Designing a helical minibinder against an actinomycete SCP2 domain protein

This site on an SCP2 domain-containing protein from Actinomycetes asks a binder to handle charge and grease together. Arginines and glutamates lie among exposed tryptophan, methionine and leucine side chains, mostly on loops, and covering the nonpolar groups risks cutting the charged ones off from water. All structures and binding effects here are computed estimates that only experiments could confirm.

Target sequence: MPDRERLSRSSFRRIQPISQPRPLTLLPQRIWSADNWDRLQAGYRAGDMEEKWNVFAEDNVVFMHRSWTGLGMYEVTFNPADGDGCRITQAVVEGDAERNRPEDDEFDCVMLELVLSAIVLGEPAQQARERLVALRRRTADGANLPAGALLHSVVGLRSDP

Starting binder: EKYDFSDEELSEKEAKMNRMMFQLDQSFDSYLGSREDPGPIVKEINAKLKKAKEFAKKNGLDDDLESLDDFERYFLSLIEKKQKEKEKEKQ

In silico complex, binder last:
């Protein structure tokens, strides 16, 4: 099968690495297929300001950056699982409050899976989006935030078919 | 690591730029979630955006300035859309 052209760190105008990595204690339990992994390695480029994520990989690490600010938010390490698939074995989030709104690990865990599955892979994600809204609304800042505004600002849209 | 002594000066300028962009992004979240008159938050965002663009220009941060220009165009388009939606609701 032909290899997909892969985005790299140099594919993006602005990339700011995580300054204070904080390990997550909760990780998505999903087993990603070999085809999933090929597509994750290819990455994702936000096509306009409605899309909020730029994603690229180096070796077995996937880097997730906010598209317009370029700020690194997550670094996600994948390792082989049974069969041809892989799983997430480690993740860090930006721990600097001047670069990232602090969240708990449950929120970040859902964010990791949601962005990788819905934005990079283009999968349906209604339940994951609803869970993210619920988790956000447990905080004082998010209690009155309209769901559409939260999802637009945090997750964004995907413009591909 | 290619530009150690130049990297320190650029690192400080980029760190300040990162803070300014993050603060803009947070203010933008407030704009999206606003249920009241958006006038004050729009004024706040425009002031922060002006300061960020001036800082980027002064320090030769051309890529950052381009990103700020993209944000500005997007923000202005959203303001226009909300104004048109508001006028349709009154008809």
């Amino acid at each position: 099968m032909p290899d997909r052209e892969r985005l790299s760190r140099s594919s993006f105008r602005r990339i700011q690495p995580i300054s204070q990595p904080r390990p997550l204690t909760l990780l998505p339990q999903r087993i990603w297929s070999a085809d999933n992994w090929d597509r994750l390695q290819a990455g994702y480029r936000a096509g306009d300001m409605e899309e909020k994520w730029n994603v690229f990989a180096e070796d077995n690490v996937v880097f997730m950056h906010r598209s317009w600010t370029g700020l690194g938010m997550y670094e996600v390490t994948f390792n082989p699982a049974d069969g041809d698939g892989c799983r997430i074995t480690q993740a860090v989030v930006e721990g600097d409050a001047e670069r990232n709104r602090p969240e708990d690990d449950e929120f970040d865990c859902v964010m990791l899976e949601l962005v990788l599955s819905a934005i990079v892979l283009g999968e349906p994600a209604q339940q994951a989006r609803e869970r993210l809204v619920a988790l956000r609304r447990r905080t004082a800042d998010g209690a009155n935030l309209p769901a559409g505004a939260l999802l637009h600002s945090v997750v964004g849209l995907r413009s591909d078919p | 690591e290619k530009y150690d002594f130049s990297d320190e000066e650029l690192s400080e300028k980029e760190a300040k730029m990162n803070r300014m962009m993050f603060q803009l992004d947070q203010s933008f979240d407030s704009y999206l979630g606003s249920r009241e008159d958006p006038g004050p938050i729009v004024k706040e965002i425009n002031a922060k955006l002006k300061k960020a663009k001036e800082f980027a220009k002064k320090n030769g941060l051309d890529d950052d300035l381009e990103s700020l220009d993209d944000f500005e165009r997007y923000f202005l388009s959203l303001i226009e859309k909300k104004q048109k939606e508001k006028e349709k609701e009154k008809q």

The binder uses two helices. On helix 1, N18 hydrogen bonds to target R14 and Q16, F22 lies against target L71 and E98 to N100, and M21, L24 and D25 meet target W68. On helix 3, E66, S67 and D70 engage target R13, while F71 and Y74 cover target M49. Mutations always refer to the binder, and each trial is compared with the baseline, the best design so far.

Trial 1, R19K+S67A+Y74F, is predicted to impair binding. K19 gains a salt bridge to target E98, but two hydroxyls disappear, taking the hydrogen bonds from S67 to target R13 and from Y74 to target E50 and H152. Together these losses may outweigh the new charge pair.

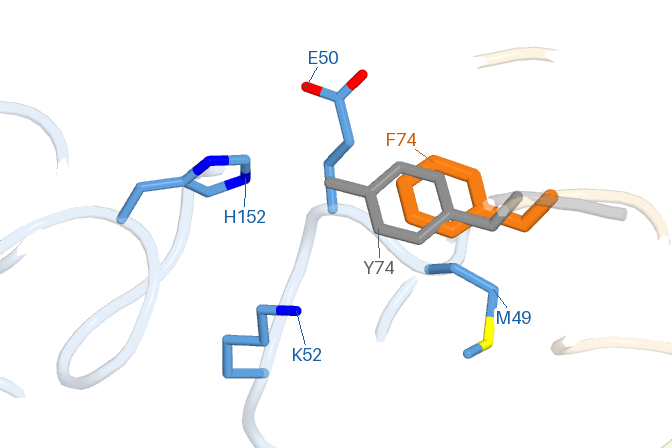
Y74F by target M49, E50, K52 and H152, with the old side chain gray, the new one orange and target residues blue. Dashes in these pictures mark polar contacts in a single prediction; the text counts only contacts that most of the models share.

In trial 2, N18Y+D29S+S67Q, the modelled interaction gets much weaker. No reliable bound arrangement emerges, so the new contacts are unknown. A bulky tyrosine may not fit where N18 bonds to target R14 and Q16, though the other mutations could contribute.

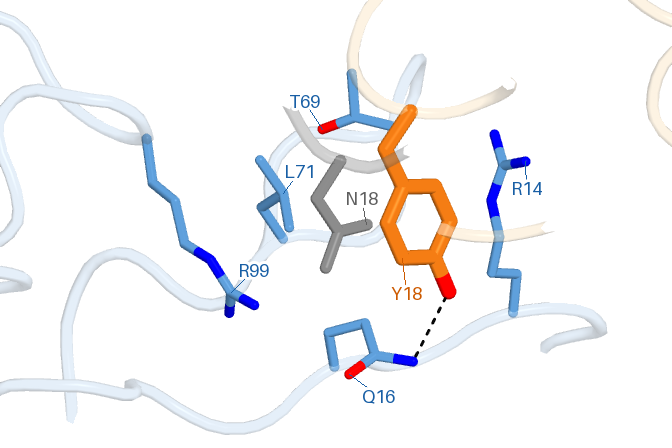
N18Y near target R14, Q16 and L71.

With N18S+G33D+D70G in trial 3, predicted binding is sharply reduced. S18 keeps both hydrogen-bond partners but loses packing, and D33 brings charge near nonpolar target L145 and A149. Target R13 loses contacts with binder positions 66, 67 and 70, and the glycine may also loosen helix 3.

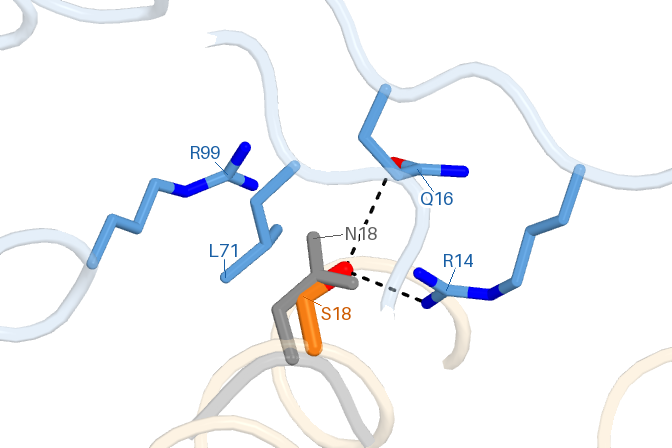
N18S near target R14, Q16 and L71.

Trial 4, F22M+D25Y+R35Y, is predicted to destabilize the complex severely, and no dependable pose remains. Tyrosine cannot reproduce the salt bridge from D25 to target R66 and may crowd target W68, a plausible cause that cannot be separated from the other two changes.

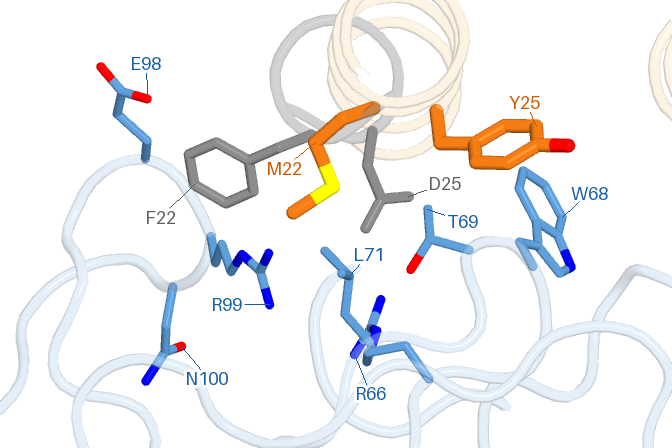
F22M and D25Y near target R66, W68, L71 and E98.

For trial 5, R35W+D70T+Y74L, predicted binding falls steeply. The model cannot place this binder with confidence. The mutations remove an acid facing target R13 and the ring covering target M49 and E50, so helix 3 may lose its grip at two points.

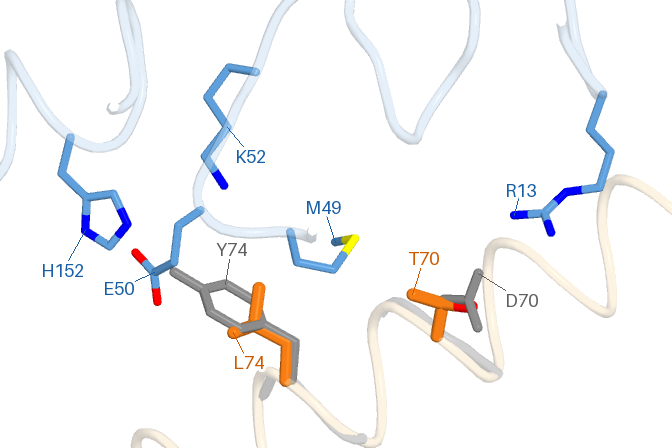
Y74L and D70T, overlaid on the baseline pose, near target R13, M49 and E50.

Trial 6, E14D+R35K+F71Y, weakens the modelled interaction. The shorter D14 loses the salt bridge to target R14, while K35 bonds to the backbone of target N144. Y71 keeps its packing partners, but binder F28 and Y74 replace M21 and L24 against target W68, perhaps a poorer fit.

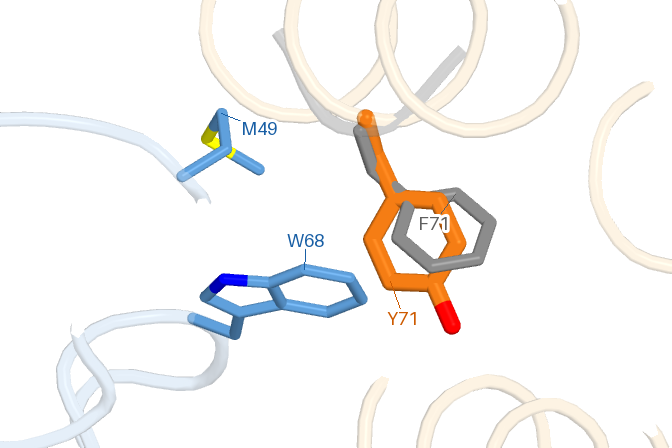
Y71, from the F71Y mutation, beside target M49 and W68.

E14R+L24K+F28L, trial 7, is predicted to impair binding badly, leaving no trustworthy pose. The new arginine would face target R14, and a lysine replaces the leucine against target W68. Charge repulsion and the cost of burying a charge are both reasonable suspects.

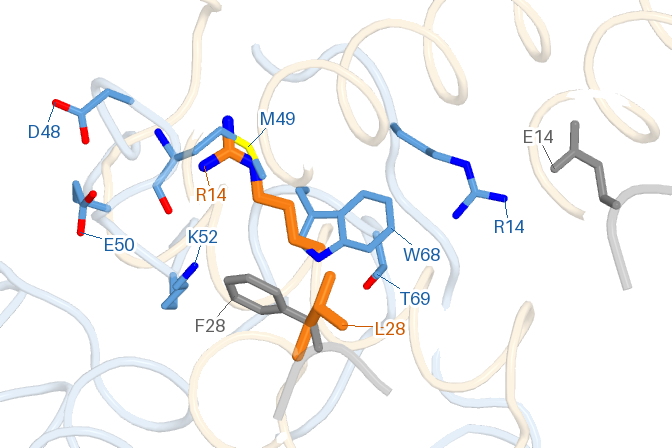
E14R and F28L, overlaid on the baseline pose, near target R14, K52 and W68.

Trial 8 makes D29N+R35K+E66K, and predicted binding is reduced. N29 still rests on target S153, and K35 only grazes target N144. K66 turns a salt bridge with target R13 into a meeting of like charges, the likeliest cost.

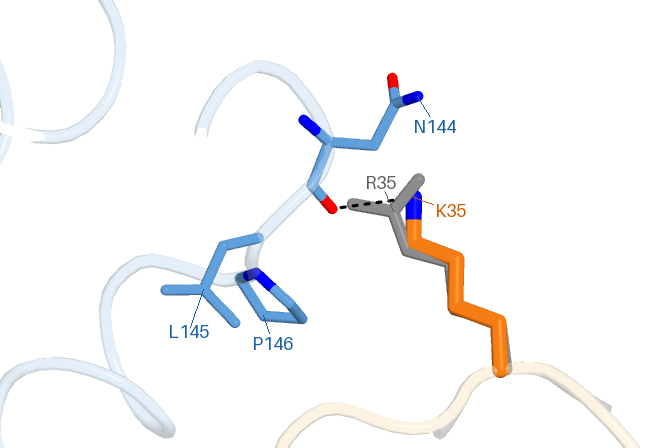
R35K near target N144, L145 and P146.

Trial 9, G33A+D37V+Y74F, leaves predicted binding essentially unchanged. F74 gives up its hydrogen bonds but packs against target D48, M49 and E50, while A33 and V37 add little contact. Binder D29 gains salt bridges to target K52 and R66 as D63 and D64 lose packing. The tyrosine hydroxyl seems dispensable in this setting.

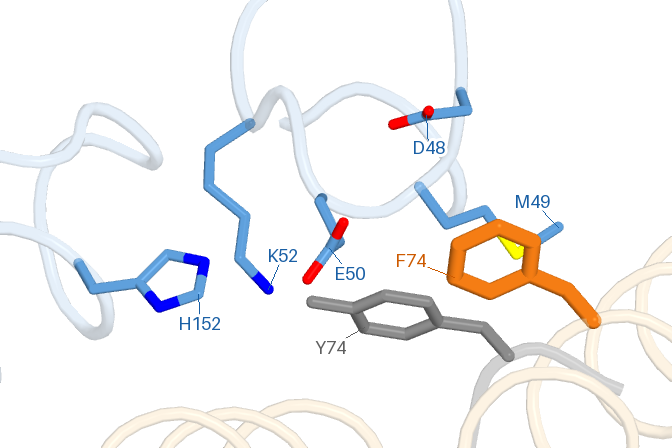
Y74F near target D48, M49, E50 and H152.

The modelled interaction gets weaker in trial 10, E14M+G33S+E66Q. S33 now touches target L145, but the salt bridges to target R14 and R13 from positions 14 and 66 both vanish. Removing two acids from this basic patch at once may be too much.

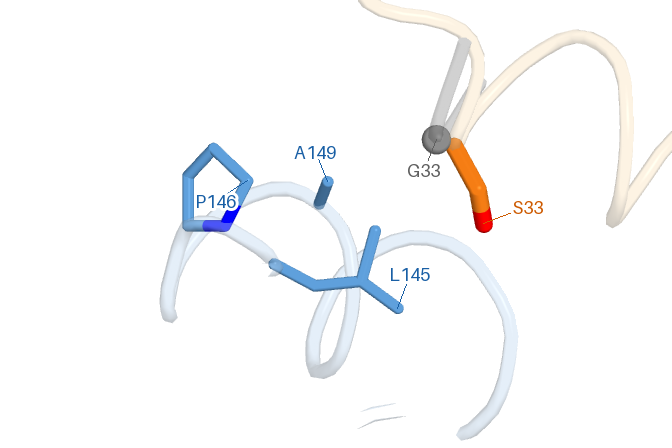
G33S near target L145, P146 and A149.

After E14Q+L32V+R35Q in trial 11, predicted binding is about the same. Q14 loses the salt bridge to target R14, the smaller V32 only brushes target H152 and S153, and Q35 stays peripheral. None of the three original side chains appears essential.

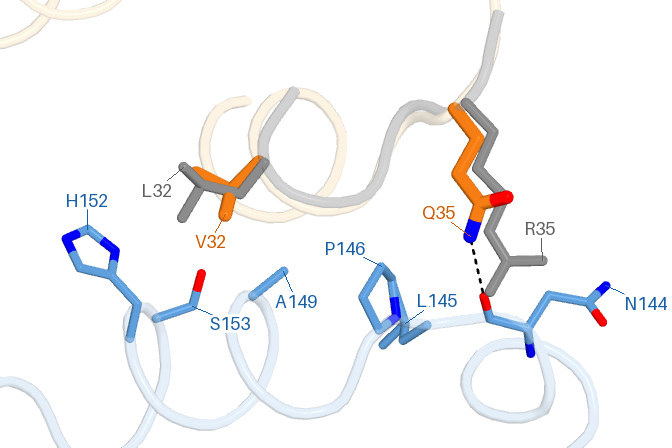
L32V and R35Q near target P146, H152 and S153.

Trial 12, D29N+G33A+L78F, is predicted to improve binding. L78 hardly reached target E50, whereas F78 packs against target H152, an aromatic partner suited to its ring. N29 and A33 contact much what their predecessors did, although alanine may steady the helix. The ring is an attractive explanation, but it is not tested alone. All three mutations enter the baseline.

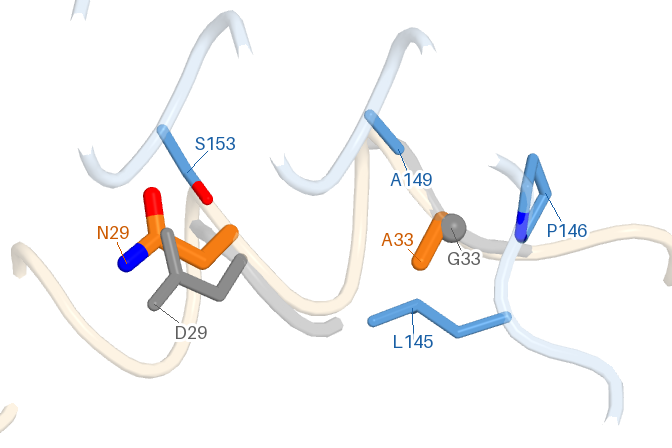
G33A and D29N near target L145, A149 and S153.

Trial 13, N18T+F22D+D70Y, makes little difference to predicted binding. T18 loses target Q16, D22 retains only target L71, and Y70 trades its salt bridge for packing on target M49. New links may compensate, including binder D64 to target R13, S67 to target W68, and Q26 to the backbone of target E98.

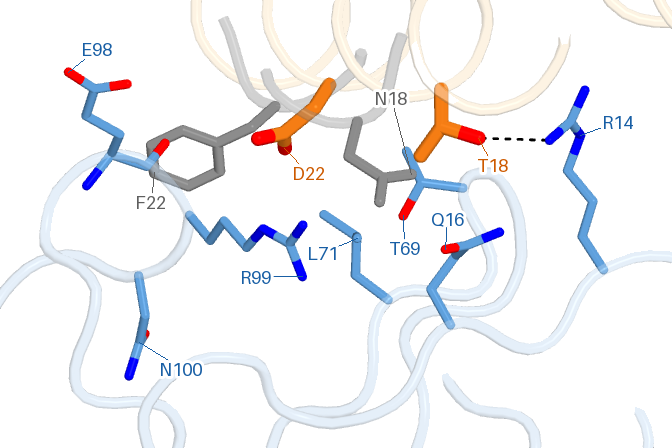
F22D and N18T near target R14, Q16, L71 and E98.

Trial 14, L24I+D25E+K81R, is predicted to stabilize the complex. I24 still packs on target W68, and E25 keeps the salt bridge to target R66 while dropping the hydrogen bond to W68, which gains a backbone hydrogen bond with binder S67. R81 pairs with target E50, where K81 had no lasting contact. The gains may together outweigh the salt bridges lost at binder E14 and R19. These three mutations are also carried forward.

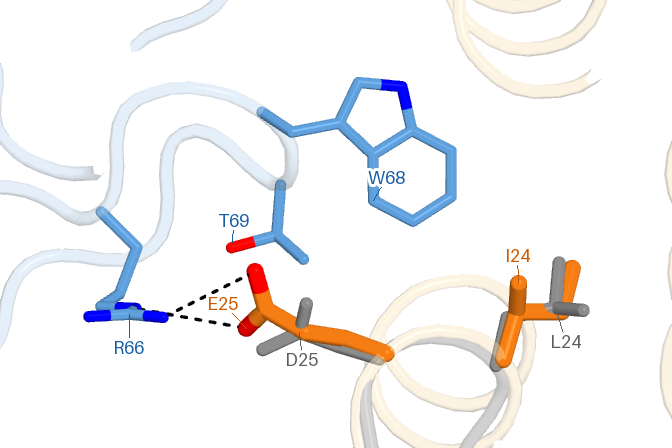
D25E and L24I near target R66, W68 and T69.

Predicted binding is greatly reduced in trial 15, Q26N+F28L+F71H. Positions 26 and 28 make little contact before or after. H71 keeps its packing partners and bonds to the backbone of target W68, but binder M21 leaves that tryptophan, and D63 and S67 lose target R13. A polar ring may suit this greasy spot poorly.

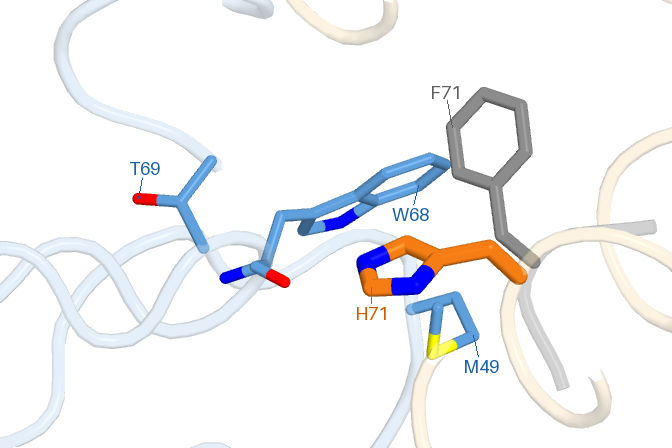
F71H near target M49, W68 and T69.

Trial 16, F22Y+R35Y+F71S, is predicted to impair binding. Y22 adds a hydrogen bond to the backbone of target R101, and Y35 packs on target P146. However, little S71 scarcely reaches target M49 or W68, and binder M21 and I24 again give way to F28 and Y74. Peripheral gains apparently cannot repay the lost central packing.

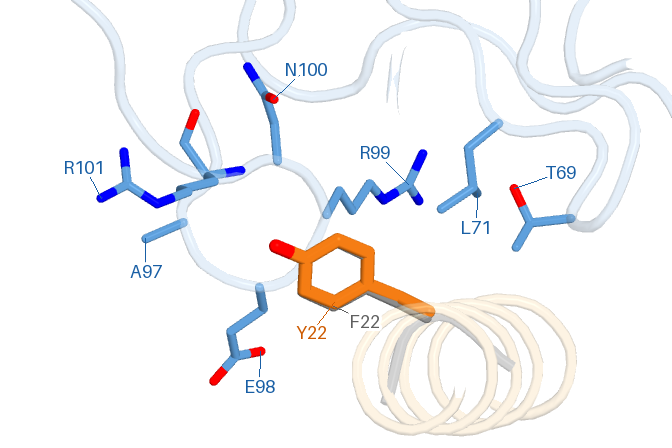
F22Y near target L71, E98, N100 and R101.

With trial 17, F22V+E66M+L68A, the modelled interaction gets far weaker. V22 only skims target L71 and E98, M66 loses target R13, and binder A68 no longer reaches target W68. The binder shifts, and its M21 also leaves W68. Since F22D was tolerated in another combination, the missing ring may be only part of the cause.

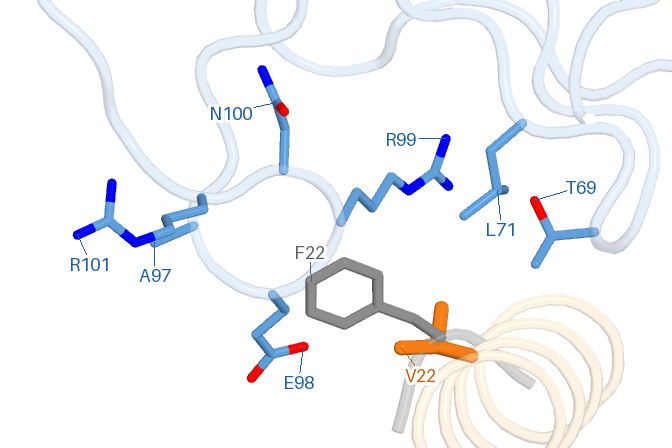
F22V near target T69, L71 and E98.

Trial 18, L32P+D64T+E66D, leaves predicted binding roughly level. P32 keeps only target A149, T64 swaps a salt bridge to target R14 for a hydrogen bond, and D66 touches target R13 without bridging it. Binder F78 also loses target H152. The contacts do not explain why so little changes.

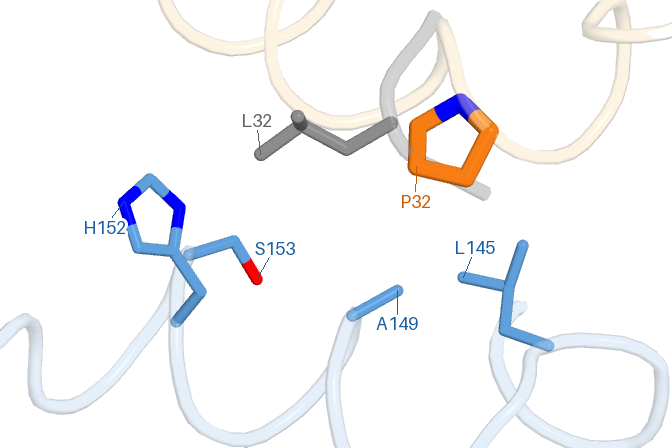
L32P near target A149, H152 and S153.

The best design overall comes from trial 14. It carries L24I+D25E+D29N+G33A+L78F+K81R, has a confidently modelled interface and is predicted to bind better than the start.

Final binder: EKYDFSDEELSEKEAKMNRMMFQIEQSFNSYLASREDPGPIVKEINAKLKKAKEFAKKNGLDDDLESLDDFERYFLSFIERKQKEKEKEKQ

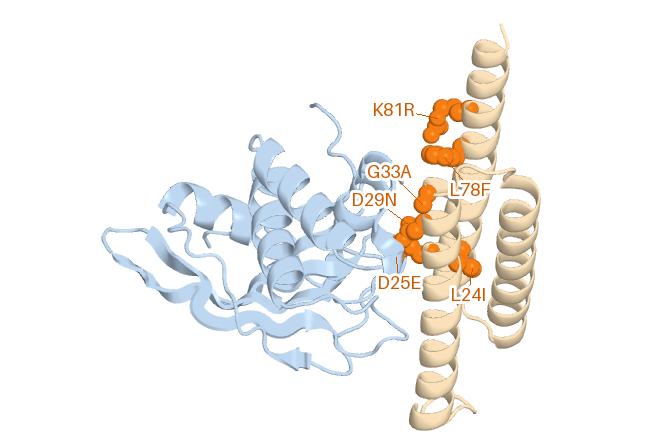
The final complex, with the target pale blue, the binder pale orange and side chains that differ from the start as orange spheres.

The predictions favor a nonpolar center around target W68 and M49, supplied by binder M21, leucine or isoleucine at 24, L68, F71 and an aromatic ring at 74. Around it they favor an acid at 25 for target R66, a small hydrogen-bonding residue at 18, and acids at 64, 66 and 70 for target R13 and R14, though individual salt bridges can be spared. F78 and R81 extend the interface to target H152 and E50, each as part of a favorable combination. F22 packs broadly but can be replaced when other contacts form, and positions 32 and 35 allow some variety.

With the caution that every mutation comes in a group, the predictions argue against positive charges facing target R13 or R14, bulky rings at 18 or 25, lysine at 24, more polar replacements for F71, and changes that pull M21 off target W68.